# Reviewing a nanobody against a Deefgea phosphate-binding protein

A phenylalanine on a helix is the landmark of this site on the phosphate ABC transporter substrate-binding protein from Deefgea. Beside the helix runs a loop rich in prolines and basic residues. All structures and changes in binding described here come from computation, not experiment.

Target sequence: MMKNSLLITLMALCINSANAELWVITNQQSNVSTLTPQQVSDVYLGRLLGNNTPLQPIEINSDELRRRFYFALTGKPLVKIDAYWARLQFAGQQKPPRRLADQTSVIKSISLNQDQIGFIEANSLPSNSGVKVVLKLE

Starting nanobody: QVQLQESGGGLVQAGGSLRLSCAASGTTSSIKHMGWYRQAPGKERELVAGILSPDDTIYADSVKSRFTISRDNAKNTVYLQMNSLKPEDTAVYYCAALLRRDYRTFYWGQGTQVTVSS

In silico complex, binder last:
Amino acid sequence: MMKNSLLITLMALCINSANAELWVITNQQSNVSTLTPQQVSDVYLGRLLGNNTPLQPIEINSDELRRRFYFALTGKPLVKIDAYWARLQFAGQQKPPRRLADQTSVIKSISLNQDQIGFIEANSLPSNSGVKVVLKLE
Amino acid sequence: QVQLQESGGGLVQAGGSLRLSCAASGTTSSIKHMGWYRQAPGKERELVAGILSPDDTIYADSVKSRFTISRDNAKNTVYLQMNSLKPEDTAVYYCAALLRRDYRTFYWGQGTQVTVSS
Repeated sequence: MMKNSLLITLMALCINSANAELWVITNQQSNVSTLTPQQVSDVYLGRLLGNNTPLQPIEINSDELRRRFYFALTGKPLVKIDAYWARLQFAGQQKPPRRLADQTSVIKSISLNQDQIGFIEANSLPSNSGVKVVLKLE
Repeated sequence: QVQLQESGGGLVQAGGSLRLSCAASGTTSSIKHMGWYRQAPGKERELVAGILSPDDTIYADSVKSRFTISRDNAKNTVYLQMNSLKPEDTAVYYCAALLRRDYRTFYWGQGTQVTVSS
């Protein structure tokens, strides 16, 4: 009996250690309602969407969140994403997405800029924030 | 708080060789990508070569096959081996680095003059 109780408690602790999912957000007033992972990937790699709608990607200054985001989105490790942007920077072609200090700053910036897109952890999105979710990533 | 110091420039005859060095100091753990640019009088600064983490390189077409970029991570130093030099290679050569924090702003050295006489 006591061994089974300890096993059940350990299993429950393992189940409860999952990270919050990542949500891709835009301005509430944006014409974009939903996006596919491929469309988000194109935007975050500096490409236009097929309808030429300009979205300006922003990032949070967190290697942990950036690693999770780009892996969920592209299957690539962060070092490959950083090398992709470095090549474009050295060639004078394009600058990588701008990074803001924290998730609150990302939400605020997007709430004020109709053309911006960002990502946050789901548990960081307050009610009535002026942004909407266009893709849920895992 | 990264400083880049170039060395190895000088005067050389056409067909000759030079090796430039760029030593990084300060908060060097934040440096992942380094390279060389050059600026001739009256011209815009242009890419010469880059060495990008983890194992990628980039070269301007005008120097491909003649110049080789390399890195010694233990010394935080990047090298540019310049062979078969031409008068058109005459310029101030600048070391450049991108810091991991944002990869949006280059840090620059002071430059080293390379003069190739005909």

Numbering is sequential along each chain, with no antibody scheme. Initially, binder H33, Y37, L47, L52, L98 and F106 surround that phenylalanine, target F90, while CDR3 reaches the target loop from K95 to R99. Each step modifies the template, meaning the best design so far, and is judged against it.

## 1. Positions 98 and 101

Changing L to F at position 98 and R to S at position 101, both in CDR3, brings a large predicted loss. Binder L98 rests against target Q89 and F90, whereas R101 only grazes the target. The variant cannot be placed reliably. Crowding by the larger ring is plausible, but the substitutions are not tested separately.

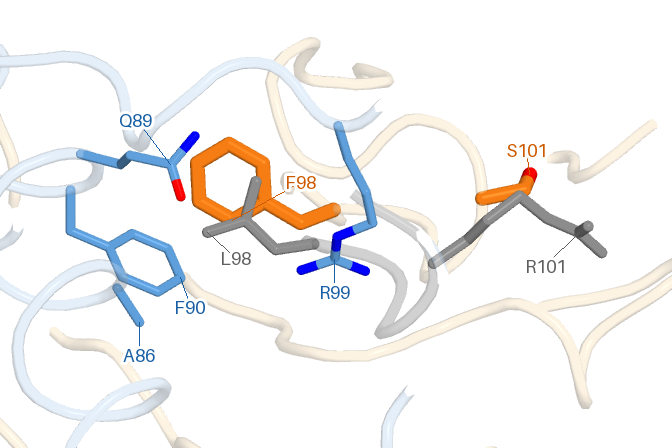
L to F at position 98 and R to S at position 101, with old side chains gray, new ones orange, and target A86, Q89, F90 and R99 blue. Here and below, any dashes link polar atoms that lie close in one sampled model; the text goes by what most predictions agree on, which may be fewer bonds.

## 2. Positions 35 and 52

G to L at position 35 in CDR1, with L to F at position 52 in CDR2, gives a large predicted loss. Binder G35 lightly touches target F90, and L52 lies against target A86, R87 and F90. No dependable binding mode emerges, perhaps because the added bulk leaves F90 too little room.

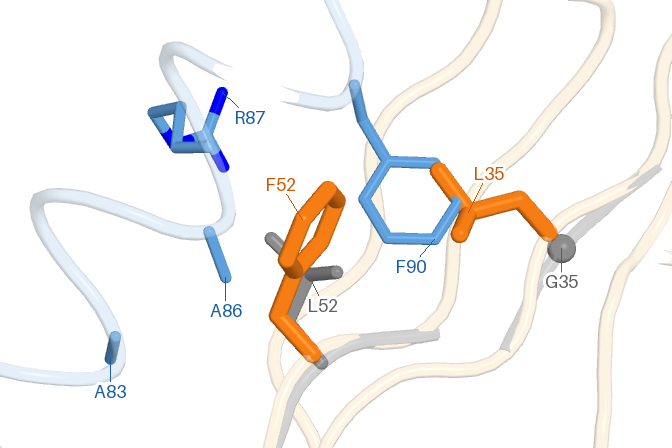
G to L at position 35 and L to F at position 52, overlaid on the template's pose, near target A83, A86, R87 and F90.

## 3. Position 106

Substituting F to Y at position 106 in CDR3 causes a large predicted loss. The original ring meets target Q89 and F90, while the variant has no convincing placement. Only a hydroxyl is added, suggesting that this spot lacks either room or a hydrogen-bond partner for it.

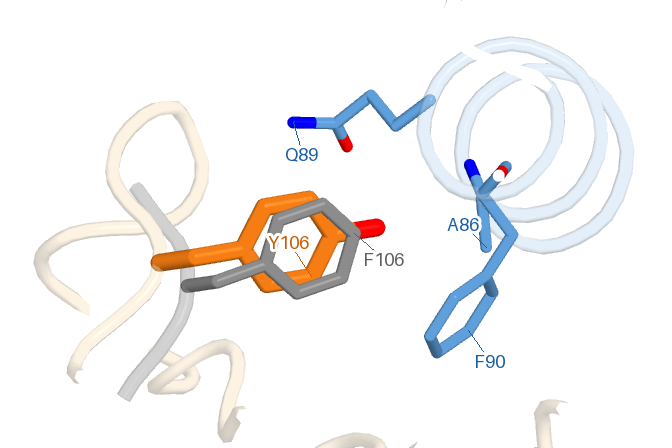
F to Y at position 106, beside target A86, Q89 and F90.

## 4. Positions 100 and 104

In CDR3, R to Q at position 100 and R to E at position 104 produce a predicted loss. Binder Q100 retains a backbone hydrogen bond to target R99 and adds a hydrogen bond to target D63. Binder R104 lies along target K95, P96 and R98, hydrogen bonding with Q89 and the P96 backbone; E104 merely brushes Q89. Although glutamate complements the loop's charge, the lost packing probably matters more.

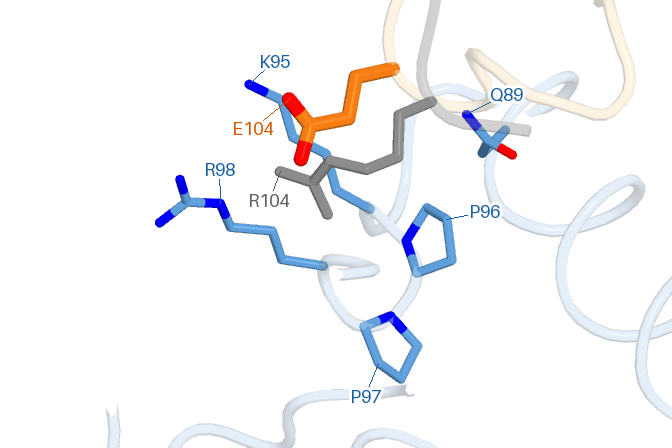
R to E at position 104, with target Q89 and K95 through R98.

## 5. Positions 54 and 104

This step pairs P to S at position 54 in CDR2 with R to G at position 104, and the predicted loss is large. Binder P54 contacts target V79 in the template, and the variant's position is uncertain. Glycine removes the side chain that lines the target loop, though either substitution could contribute.

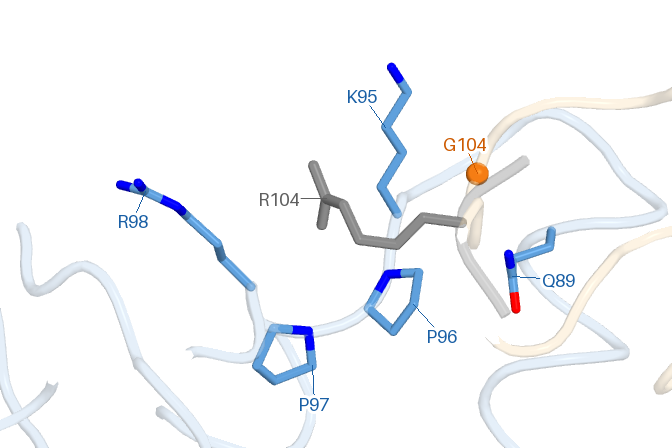
R to G at position 104, with target Q89 and K95 through R98.

## 6. Position 103

With Y to F at position 103 in CDR3, predicted binding is essentially unchanged, and the template keeps tyrosine. Both rings touch target D82, and both backbones hydrogen bond to target Q89. Binder P54 loses contact with target V79. The hydroxyl appears dispensable in this arrangement.

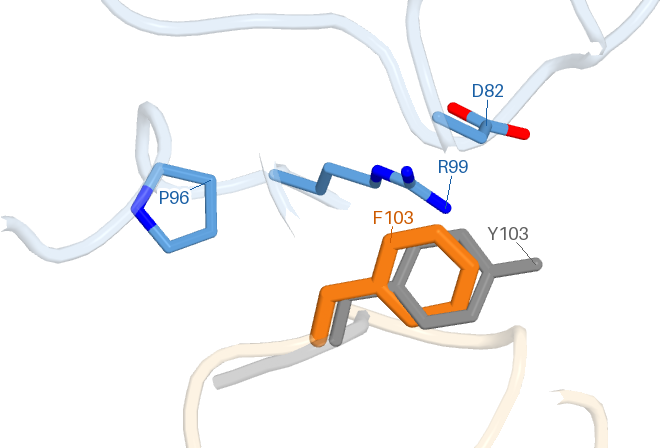
Y to F at position 103, near target D82, P96 and R99.

## 7. Position 104

R to V at position 104, on its own, leads to a large predicted loss. No reliable complex is modelled. This isolates the arginine's importance: a short, branched valine presumably cannot stretch along target K95, P96 and R98 or offer a side-chain hydrogen bond to the P96 backbone.

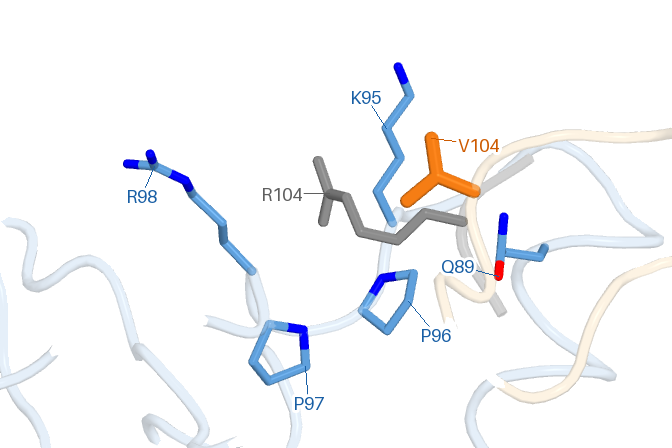
R to V at position 104, with target Q89 and K95 through R98.

## 8. Positions 56 and 104

Combining D to S at position 56 in CDR2 with R to H at position 104 yields a predicted loss. Serine gives up the salt bridge to target R87, and histidine retains only the packing against target P96. Either weakened contact could be responsible. The starting design remains the template.

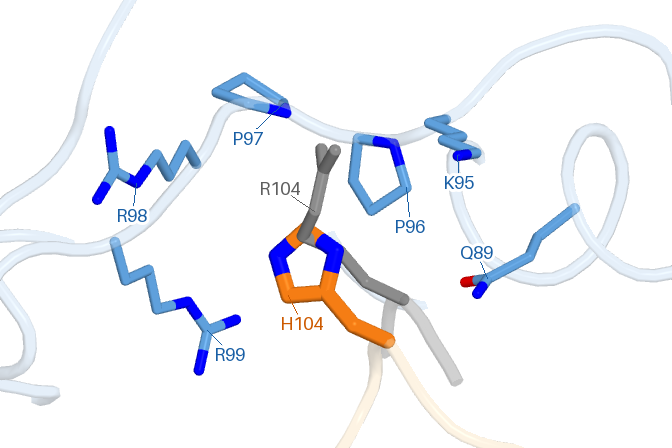
R to H at position 104, with target Q89 and K95 through R99.

## 9. Position 102

D to Y at position 102 in CDR3 gives a predicted gain and enters the template. Neither residue touches the target consistently, so direct contacts do not explain it. Elsewhere, binder R100 loses its backbone hydrogen bond to target R99, and the charge of binder R104 no longer sits close to target K95. CDR3 may be settling differently.

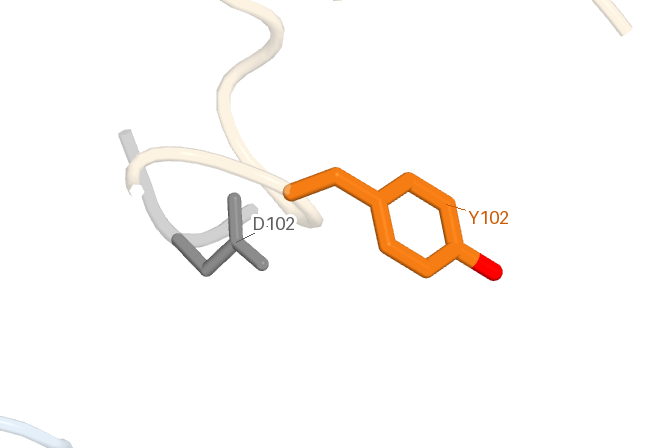
D to Y at position 102, with the old binder overlaid on the new pose and no target residue near enough to draw.

## 10. Position 98

Changing L to I at position 98 leaves predicted binding about level, so the template stands. Leucine now touches target A86, Q89 and F90; isoleucine keeps the latter two, while binder K32 gains a salt bridge to target D82. These equally sized hydrophobic side chains seem interchangeable here.

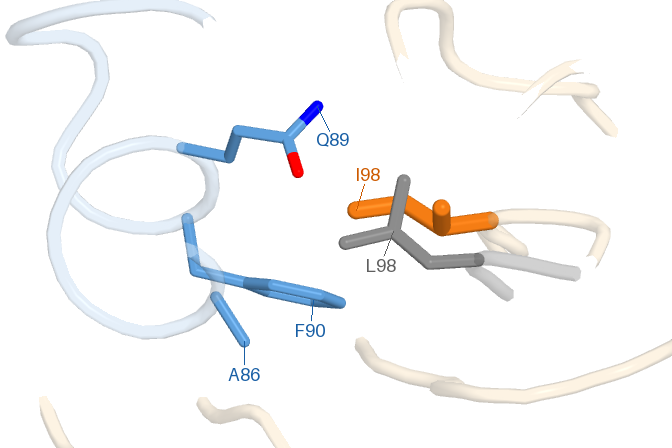
L to I at position 98, beside target A86, Q89 and F90.

## 11. Positions 50 and 103

For G to F at position 50 in CDR2 plus Y to L at position 103, the result is a large predicted loss. Binder G50 only skims target F90. In this template, binder Y103 lies against target P96 and R99 and hydrogen bonds to the backbone of P97 and R99. Leucine probably cannot reproduce that grip, but with paired substitutions and no trustworthy pose, the cause stays open.

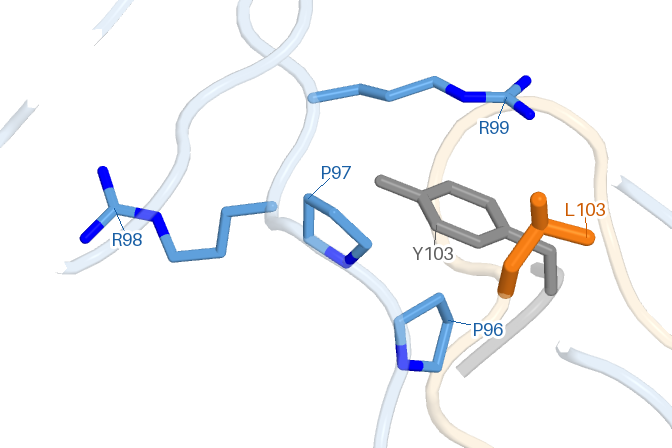
Y to L at position 103, with target P96 through R99.

## 12. Positions 33 and 98

Together, H to Y at position 33 in CDR1 and L to I at position 98 deliver a predicted gain, and both carry forward. Each keeps its target partners: A86 and F90, plus Q89 for position 98. Binder K32 gains a salt bridge to target D82, and binder I58 reaches F90. Binder L52 trades target R87 for A83, and binder P54 leaves target V79. Since isoleucine alone is neutral, the larger Y33 ring likely drives the gain, possibly in concert with it.

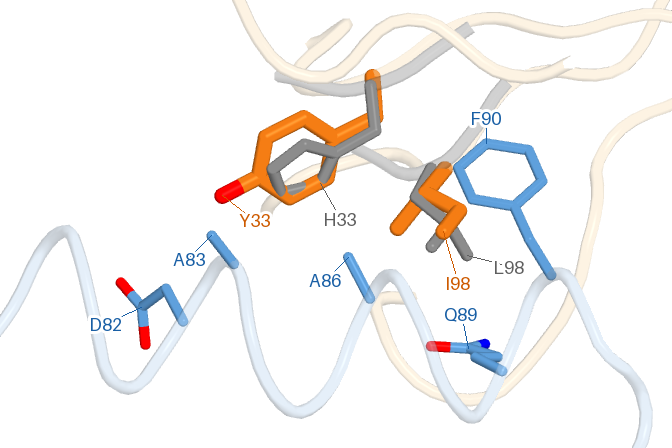
H to Y at position 33 and L to I at position 98, near target D82, A83, A86, Q89 and F90.

## 13. Positions 33 and 52

Y to F at position 33 and L to G at position 52 result in a large predicted loss. Both original residues contact target A86 and F90. The binder shifts: F33 moves onto target V79, D82 and A83, G52 scarcely reaches V79, and Y103 loses its hydrogen bond to the target R99 backbone. The missing leucine bulk, the missing hydroxyl or both may unseat it.

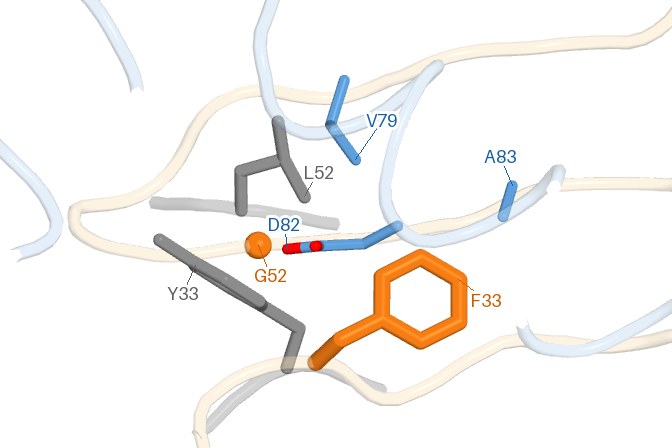
Y to F at position 33 and L to G at position 52, with the old binder overlaid on the new pose, near target V79, D82 and A83.

## 14. Positions 50 and 106

Pairing G to Y at position 50 with F to L at position 106 produces a predicted gain and a new template. Where glycine hardly meets target F90, Y50 packs against both R87 and F90. Binder L106 keeps F90 but releases Q89, while binder L47 and I58 lose their packing contacts. A larger residue on one side of F90 may complement a smaller one on another, though neither is tested alone.

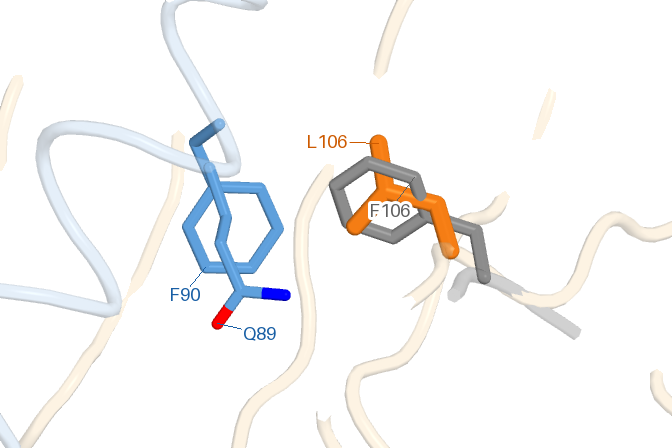
F to L at position 106, beside target Q89 and F90.

## 15. Position 98

From I to V at position 98 comes a large predicted loss. Isoleucine spans target A86, Q89 and F90, but valine reaches only F90. Removing a single carbon seems to leave this part of the interface underfilled.

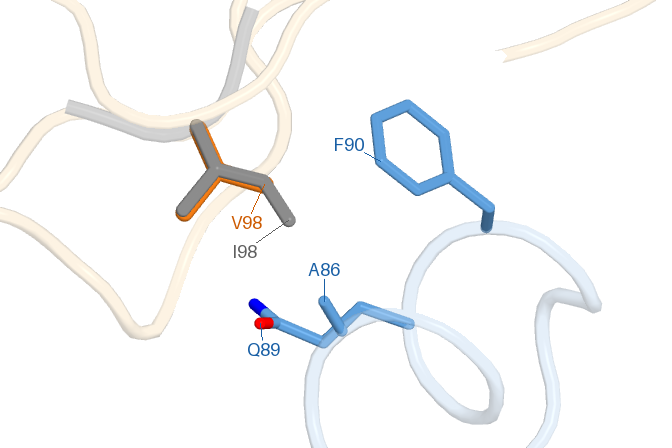
I to V at position 98, beside target A86, Q89 and F90.

## 16. Positions 58 and 105

I to Y at position 58 in CDR2 and T to G at position 105 in CDR3 make no appreciable predicted difference, and neither is kept. Before and after, position 58 lacks a stable target contact and position 105 just grazes target Q89, which may explain the tolerance. Binder L47 regains target F90, while Y103 loses its hydrogen bond to the target P97 backbone.

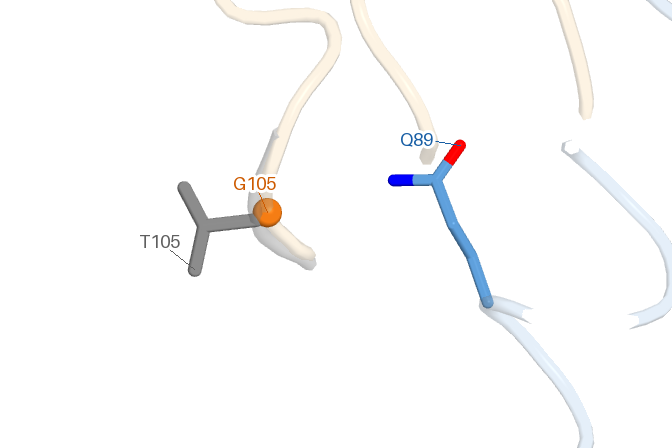
T to G at position 105, beside target Q89.

## The resulting design and what the target wants

The best design comes from step 14. It carries Y33, Y50, I98, Y102 and L106, with a confidently modelled interface and a large predicted gain over the start.

Final sequence: QVQLQESGGGLVQAGGSLRLSCAASGTTSSIKYMGWYRQAPGKERELVAYILSPDDTIYADSVKSRFTISRDNAKNTVYLQMNSLKPEDTAVYYCAAILRRYYRTLYWGQGTQVTVSS

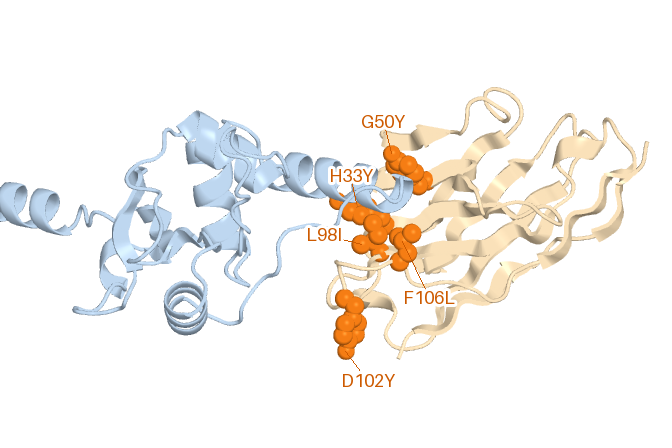
The final complex, with the target pale blue, the binder pale orange and side chains that differ from the start as orange spheres.

The predictions favor a snug aromatic and aliphatic pocket around target F90, built from binder Y33, Y37, Y50, L52, I98 and L106, with Y37 also hydrogen bonding to the F90 backbone. Size appears critical: position 98 suits leucine or isoleucine, and position 106 accommodates phenylalanine or, alongside Y50, leucine. At the rim, binder K32 and D56 form modelled salt bridges with target D82 and R87.

Along the target loop, the predictions favor an aromatic residue at binder position 103 and arginine at 104, despite the nearby positive charges. Tyrosine at 102 appears to help indirectly. They argue against valine at 98, tyrosine at 106 and shortening R104. On the weaker evidence of paired substitutions, they also discourage phenylalanine at 98, bulk at 35, and replacing L52 or D56.